Interviewer: What is the target, and where does the binder sit?

Designer: It is a plasmid stabilization protein from the Bacteroidota/Chlorobiota group. The binder, a nanobody, covers a mostly helical site where a hydrophobic patch adjoins several acidic residues. All structures and outcomes here are model predictions, not measurements.

Interviewer: The target sequence is: MKEVQWTETAKKTLQETSDFILELWNSNVNDGFVEQLEYRINQLQNNPELGTAFQNTQIRKLVIHKTVSLFYTNTPKYIKLLVIWDNRQNSDKLLDKLTDANKR

The starting nanobody is: EVQLVESGGGLVQPGGSLRLSCAASGFTSSSLKRIGWVRRAPGKGEELVAYIFIKLGVTWYADSVKGRFTISADISKNTAYLQMNSLRVEDTAVYYCARVLSANPGNLQFDYWGQGTLVTVSS

The two are predicted to dock like this:
């Protein structure tokens, strides 16, 4: 299984998305989101090309939930998680976060 | 029955170290999700010190403890740990293990709590 690296931006957006789901819905929906995220990351570790290419870049997008996606890159050594994003948020902010996350 | 049990508190001198443990029971392997440490000192409110998304390994720390405290988990033992280094007098508090529902600063929510373990930092 390929190793996963969590960027600081991915960690922060995980926290924000989990808290947002809890506020909007409830703990059962939030638990389901976290569980699905765990499952999809395990799938990526076995199949790094699972997501779709984002805007003709090396960044890939994997849908976790109808409104929530995981953005990542597949490097030679590891799968680098960049951003967890709910598409109900301002899309201008997404590109900024992806730029920040993709820096070393 | 869902239960969180803390251990590892005690008296320590400034600059010392302690390791707190939080043993979880009655949770399904998939239900624990995010566990954290909350501390209460006399005359002060609750402070969320750190949390961990158990399976994902994602951690967070309050600014007051960054670089000094480390949270970790052993999924096979259903146990979370808080390694506290370079302890200061202001770290004196009762430390509670809790399952974290929301870590939003304006809306901290926890649904299961341990009994607490006292940490005293004093010369």
């Amino acid at each position: 299984m390929k190793e996963v690296q969590w960027t600081e931006t991915a960690k922060k957006t995980l926290q924000e998305t989990s808290d947002f789901i809890l506020e909007l819905w409830n703990s059962n929906v939030n638990d389901g989101f976290v569980e699905q995220l765990e499952y999809r990351i395990n799938q990526l570790q076995n199949n790094p090309e699972l997501g779709t290419a984002f805007q003709n870049t090396q960044i890939r997008k994997l849908v976790i939930h109808k409104t929530v996606s995981l953005f990542y890159t597949n490097t030679p050594k590891y799968i680098k998680l960049l951003v967890i994003w709910d598409n109900r948020q301002n899309s201008d902010k997404l590109l900024d976060k992806l730029t920040d996350a993709n820096k070393r | 029955e869902v239960q969180l049990v803390e251990s590892g508190g005690g008296l320590v001198q400034p600059g010392g170290s302690l390791r707190l443990s939080c043993a979880a029971s009655g949770f399904t392997s998939s239900s624990l999700k995010r566990i954290g440490w909350v501390r209460r000192a006399p005359g002060k409110g609750e402070e969320l010190v750190a949390y961990i998304f158990i399976k994902l390994g994602v951690t967070w720390y309050a600014d007051s403890v960054k670089g000094r405290f480390t949270i970790s988990a052993d999924i096979s033992k259903n146990t979370a740990y808080l390694q506290m280094n370079s302890l200061r007098v202001e770290d004196t508090a009762v430390y509670y293990c809790a399952r974290v529902l929301s870590a939003n600063p304006g809306n901290l929510q926890f649904d299961y709590w341990g009994q607490g373990t006292l940490v005293t930092v004093s010369s």

Numbering is sequential along each chain, and each step edits the best design so far. Take K33R/F53T/N104H/N107Y. Binder K33 lies against target D31, V34 and E35, and F53 against L14 and V34. Binder N104 hydrogen-bonds to target D19 and E23, while N107 grazes E23. Gain, loss or no real change?

Designer: A large predicted loss, with no reliable pose. Losing the ring at 53 may matter, but four edits obscure the cause.

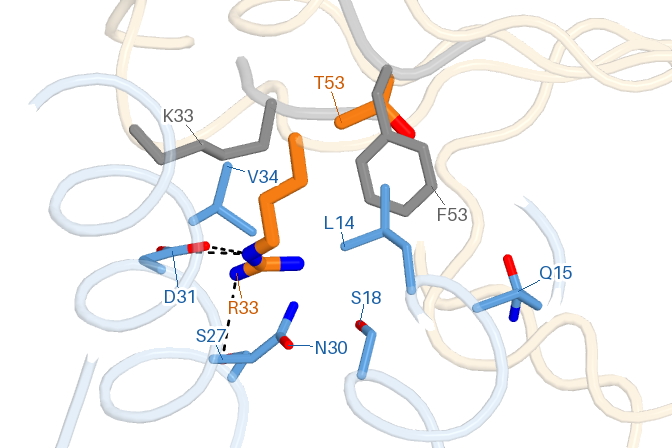
K33R and F53T near target L14, D31 and V34, with old side chains gray, new ones orange and target residues blue. These views use one predicted model apiece and draw its polar contacts as dashes; the text follows the consensus of the predictions, so the two can differ.

Interviewer: K33F/N107R replaces that same lysine and the asparagine near target E23. Would it outcompete the starting design?

Designer: No, it is predicted to lose. F33 keeps target D31 and V34 but drops E35, and R107 finds no stable partner. An uncharged ring probably suits this acidic patch less well.

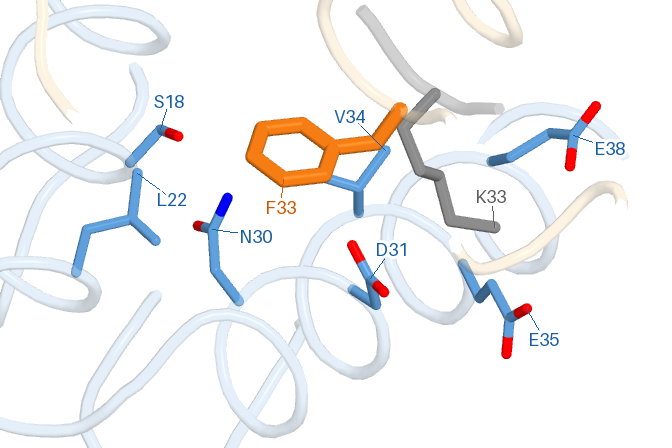
K33F near target D31, V34 and E35.

Interviewer: In L56N/N104I, the old leucine rests on target W6, L14 and E38, and the asparagine bonds to D19 and E23. Which way does binding move?

Designer: Sharply downward in the prediction, leaving no dependable pose. Plausibly both are mismatches: a polar group on a hydrophobic patch, and a hydrophobic one beside acids.

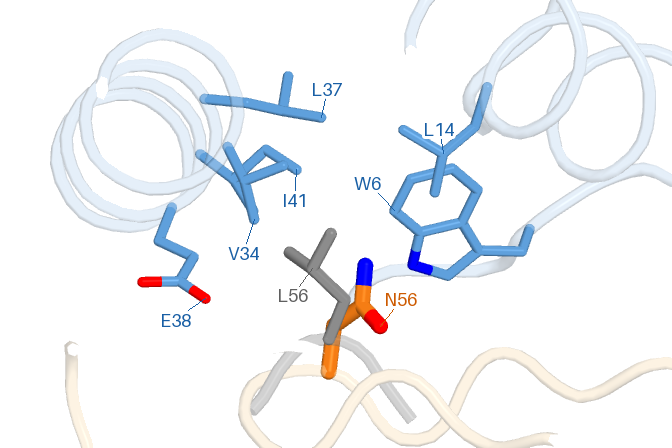
L56N near target W6, L14, L37 and E38.

Interviewer: Say we introduce A103V/N107R. The backbone of binder A103 bonds to target D19, and N107 grazes E23. Gain, loss or neither?

Designer: A predicted gain, so both edits stay. V103 only brushes target D19, and R107 brushes L22 and E23. Binder K33 gains a salt bridge to target E38, but R34 loses its bridge to D19, L56 leaves L14, and N104 rearranges its bonding to D19. These mixed changes don't readily explain the gain.

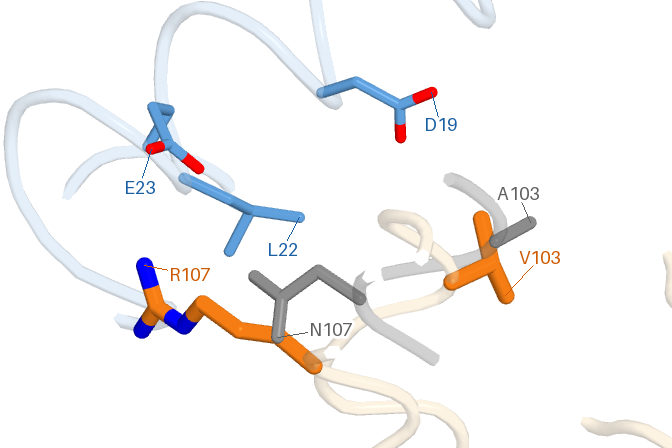
A103V and N107R near target D19, L22 and E23.

Interviewer: Consider F53W/K55G/S102G/N104S. Binder F53 touches target L14 and V34, K55 meets E38, S102 skims L22, and N104 bonds to D19 and E23. Would it beat the best design so far?

Designer: Yes, by a wide predicted margin, and all four carry forward. W53 adds target S18, the glycines make only light contact, and the backbones of S104 and V103 both bond to D19. Binder L56 regains target L14, and K33 switches its bridge to E35. The larger ring may fill the site better while smaller residues let the loops settle, though no edit is isolated.

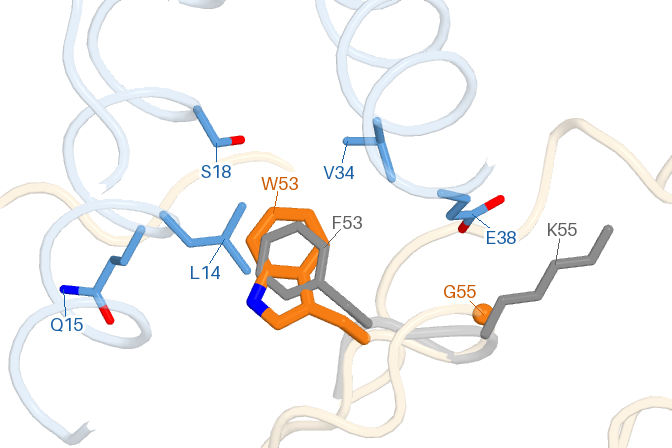
F53W and K55G near target L14, S18, V34 and E38.

Interviewer: For R34L/V103W, binder R34 lightly touches target Q15, S18 and D19, while V103 rests on Q15 and bonds to D19. Which direction does binding take?

Designer: Steeply downward, the model predicts, with no trustworthy pose. Tryptophan may be too bulky there, or the arginine's charge may matter near target D19.

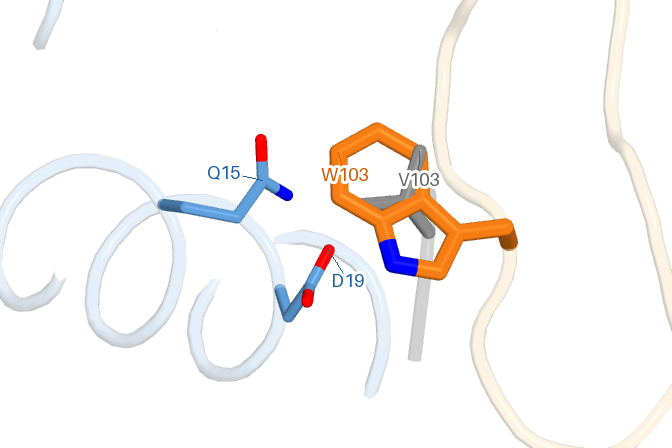
V103W near target Q15 and D19.

Interviewer: Suppose we make T28S/W53F/G102S/Q109L. Binder T28 has no lasting contact, W53 covers target L14, S18 and V34, G102 skims D19 and L22, and Q109 skims L22. Gain, loss or no change?

Designer: A large computed loss. F53 misses target S18, S28 stays free, and L109 still skims L22. Binder S102 bonds to target D19, R34 bonds to S18, and K33's bridge returns to E38. The new hydrogen bonds apparently cannot offset losing the larger ring, the flexible glycine, or both.

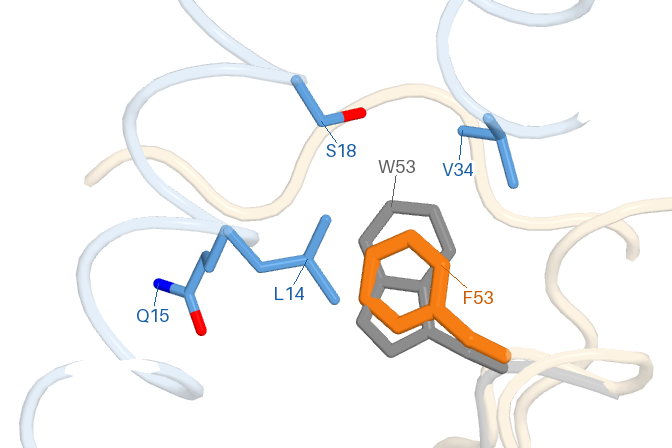
W53F near target L14, S18 and V34.

Interviewer: With S30L/K33S/R99K/L101Q, the old K33 packs against the target and bridges to E35. The others touch lightly: binder S30 at target E35, R99 at D31, and L101 around L22. Would this variant compete better?

Designer: No, it is predicted to lose badly. The pose moves, L30, S33 and K99 hold no contacts, and Q101 just reaches target L22. Removing the lysine's charge and reach is one likely contributor.

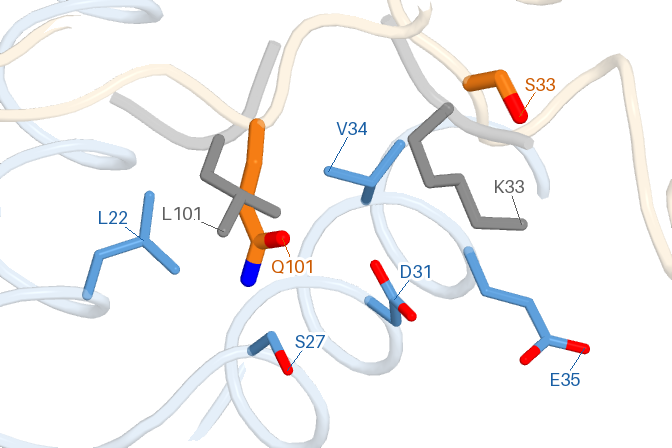
K33S and L101Q near target L22, D31, V34 and E35.

Interviewer: G102Q/S104D replaces the glycine skimming target D19 and L22 and the serine whose backbone bonds to D19. Up, down or level?

Designer: Far down, as modelled. Q102 packs against target D19 and bonds to E23, but D104 puts a negative charge beside both acids, and binder V103 loses its backbone bond. Repulsion is a likely cause, perhaps with crowding at 102.

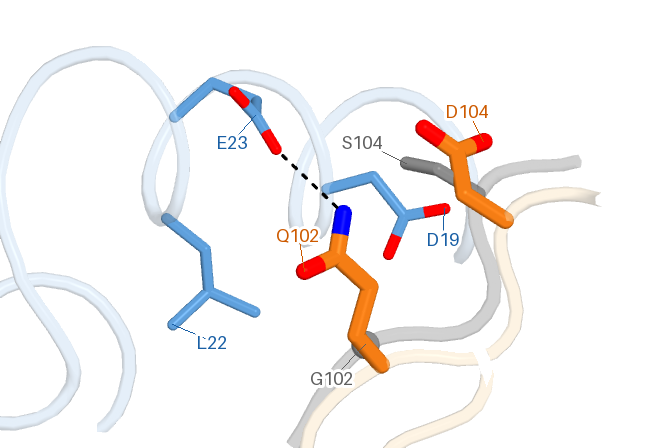
G102Q and S104D near target D19, L22 and E23.

Interviewer: Say we engineer in K33N/R34Y. Binder K33 spans target D31, V34 and E35, and R34 brushes Q15, S18 and D19. Gain, loss or neither?

Designer: A large predicted loss. N33 keeps only target V34, though Y34 finds a hydrogen bond to target N30. Removing two positive charges facing an acidic surface probably costs more than that bond returns.

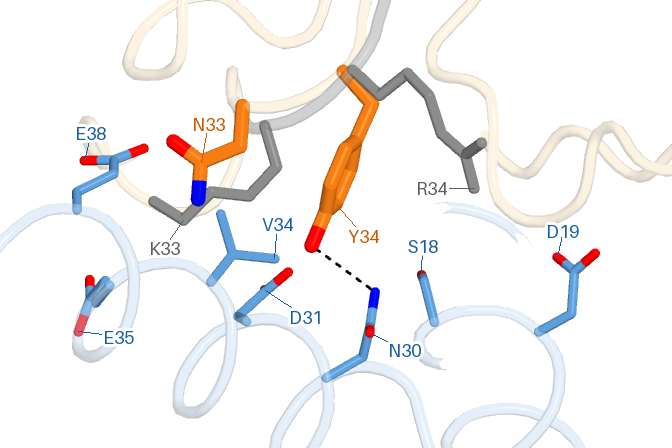
K33N and R34Y near target D19, N30, V34 and E35.

Interviewer: T28S/S29L changes two CDR1 residues with no persistent target contact. Would it outcompete the best design so far?

Designer: Yes, it is predicted to, and both edits are kept. Neither new residue holds a contact either, so the interface offers no explanation. An effect on loop shape is possible.

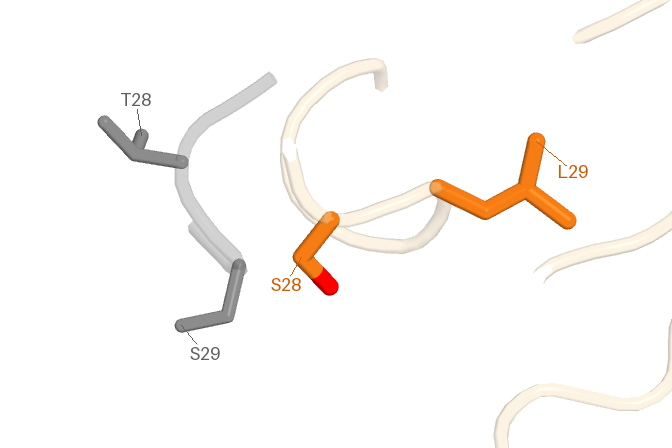
T28S and S29L, with no target residue close enough to draw.

Interviewer: In R34T/V103N, the arginine brushes target Q15, S18 and D19, and the valine meets Q15 and bonds to D19. Which way does binding go?

Designer: Predicted binding deteriorates greatly. T34 falls out of contact, and N103 keeps target Q15 but loses the backbone bond to D19. Every variant replacing binder R34 has fared much worse, suggesting its charge helps, though it never changes alone.

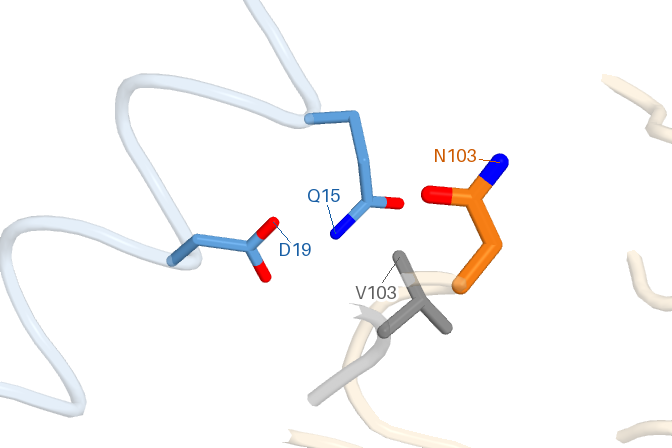
V103N near target Q15 and D19.

Interviewer: Take G55T/Q109N. Binder G55 just reaches target E38, and Q109 just reaches L22. Gain, loss or no real change?

Designer: A predicted loss. T55 settles against target E38, but N109 loses contact and binder S104 gives up its backbone bond to D19. Either edit might alter how the loops sit.

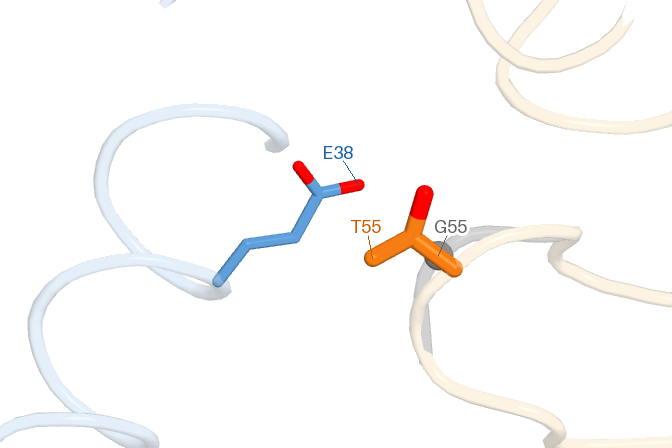
G55T beside target E38.

Interviewer: For S31N/V58M/L101M/S104R, binder S31 has no regular partner, V58 lies on target W6 and K11, L101 grazes L22, S27 and N30, and S104 bonds to D19. Would the variant come out ahead?

Designer: No, it is expected to fall behind. M58 keeps the same partners, N31 and M101 add nothing, and R104 gains a salt bridge to target E23. New backbone bonds reach target W6 and K11, yet binder K33 slips off D31 and V34. Gains elsewhere may come at that lysine's expense.

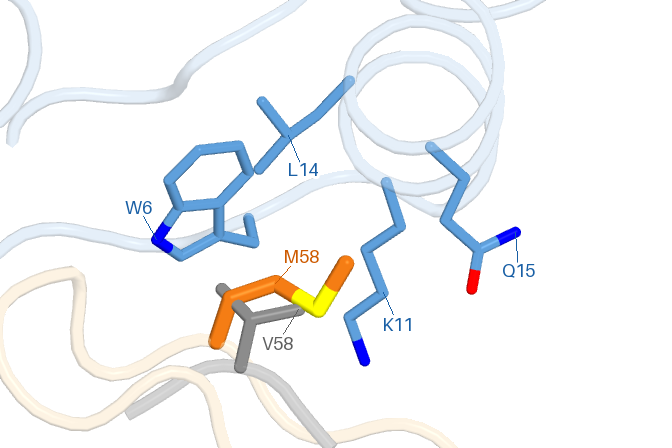
V58M near target W6 and K11.

Interviewer: G102P/S104N swaps the glycine near target D19 and L22 and the serine bonded to D19. What is the direction of any change?

Designer: Strongly downward in the model. P102 presses on target L22, N104 hardly reaches D19, and the binder repositions. Its R99 loses a salt bridge to target D31, K33 leaves V34, and V103 leaves Q15. Proline's rigid backbone may reshape CDR3.

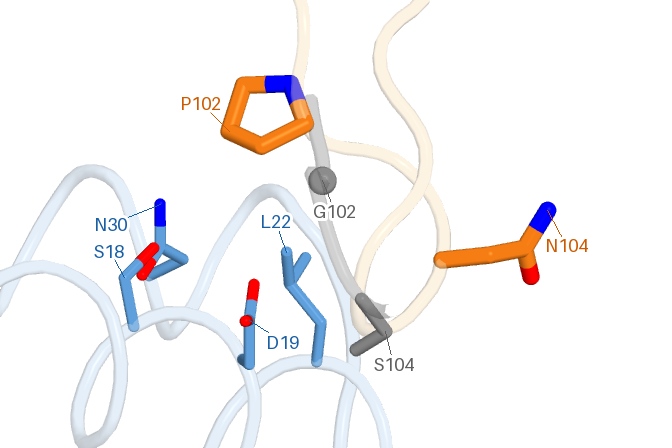
G102P and S104N near target D19 and L22.

Interviewer: Suppose we make K33Y/W53H. Binder K33 spans target D31, V34 and E35, and W53 covers L14, S18 and V34. Gain, loss or neither?

Designer: A large predicted loss, without a credible pose. Giving up the positive charge and the broad hydrophobic ring together probably undermines both sides of the contact around target V34.

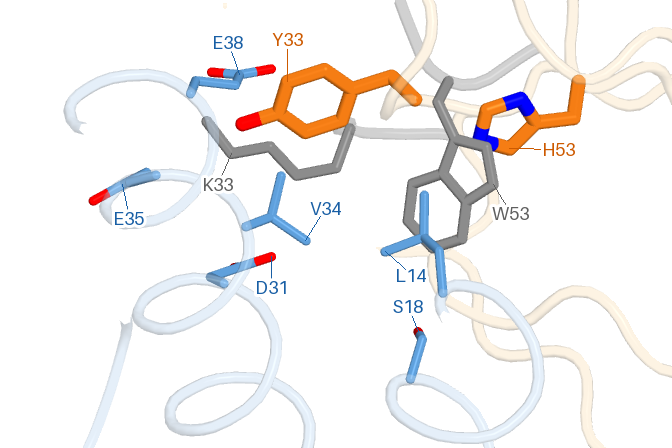
K33Y and W53H near target L14, S18, V34 and E35.

Interviewer: K33R/V103I changes the lysine bridging to target E35 and the valine touching Q15 and D19. Would it outcompete the best design so far?

Designer: No, the prediction puts it behind. R33 bridges to both target E35 and E38, and I103 keeps the valine's contacts, but binder S104 loses its bond to D19. The bulkier side chains may nudge CDR3 out of place.

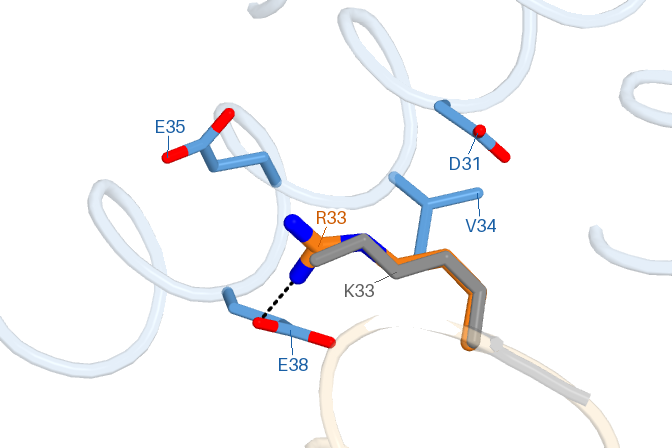
K33R near target D31, V34, E35 and E38.

Interviewer: In W53F/Q109L, the tryptophan covers target L14, S18 and V34, and the glutamine skims L22. Up, down or level?

Designer: Down: predicted binding weakens. F53 loses target S18 while L109 still skims L22, which points toward the smaller ring. The drop is milder than when these edits came with T28S and G102S, hinting that G102 matters too, although the parent designs differ.

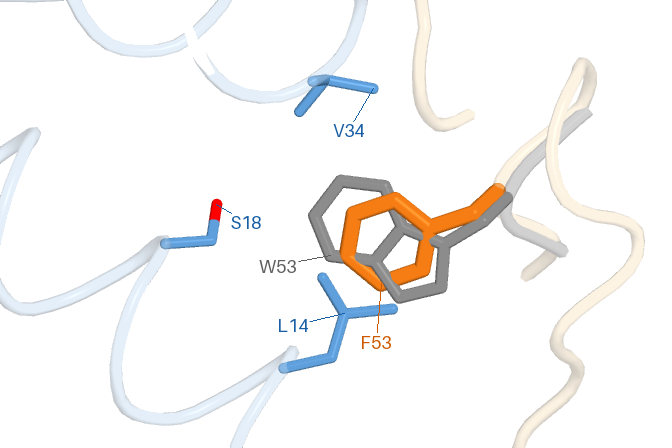
W53F near target L14, S18 and V34.

Interviewer: Which design is best overall?

Designer: The one carrying T28S/S29L/F53W/K55G/S102G/A103V/N104S/N107R. It is predicted to bind far better than the start, with a confidently modelled interface. Its sequence is: EVQLVESGGGLVQPGGSLRLSCAASGFSLSSLKRIGWVRRAPGKGEELVAYIWIGLGVTWYADSVKGRFTISADISKNTAYLQMNSLRVEDTAVYYCARVLGVSPGRLQFDYWGQGTLVTVSS

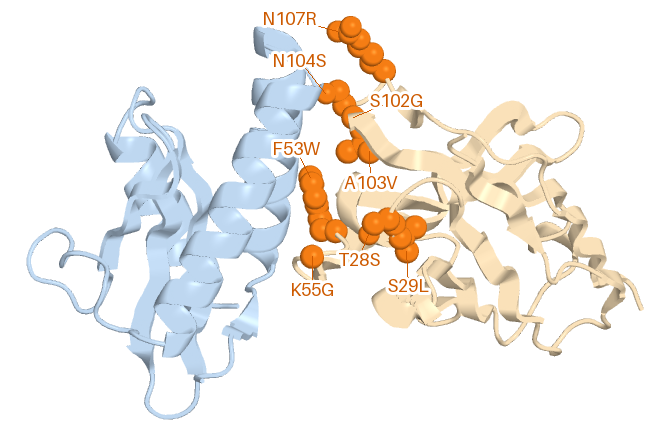
The final complex, with the target pale blue, the binder pale orange and side chains that differ from the start as orange spheres.

Interviewer: So what does this target want from a binder?

Designer: The predictions favor hydrophobic cover from CDR2: a large aromatic, W53, over target L14, S18 and V34, with L56 on W6, L14, L37 and E38, and V58 on W6 and K11. Binder Y51 adds a hydrogen bond to target Q15.

They favor positive charge facing the acids, with binder K33 bridging to target E35, R99 bridging to D31, and probably R34 near D19. In CDR3 they favor compact residues, G102, V103 and S104, with the last two offering their backbones to target D19.

They disfavor an acid at binder position 104, smaller residues at 53, neutral replacements at 33 or 34, and probably a polar residue at 56 or bulk at 102. Because the edits come in groups, these assignments remain inferences. Extra salt bridges or hydrogen bonds also need not improve predicted binding when existing contacts give way.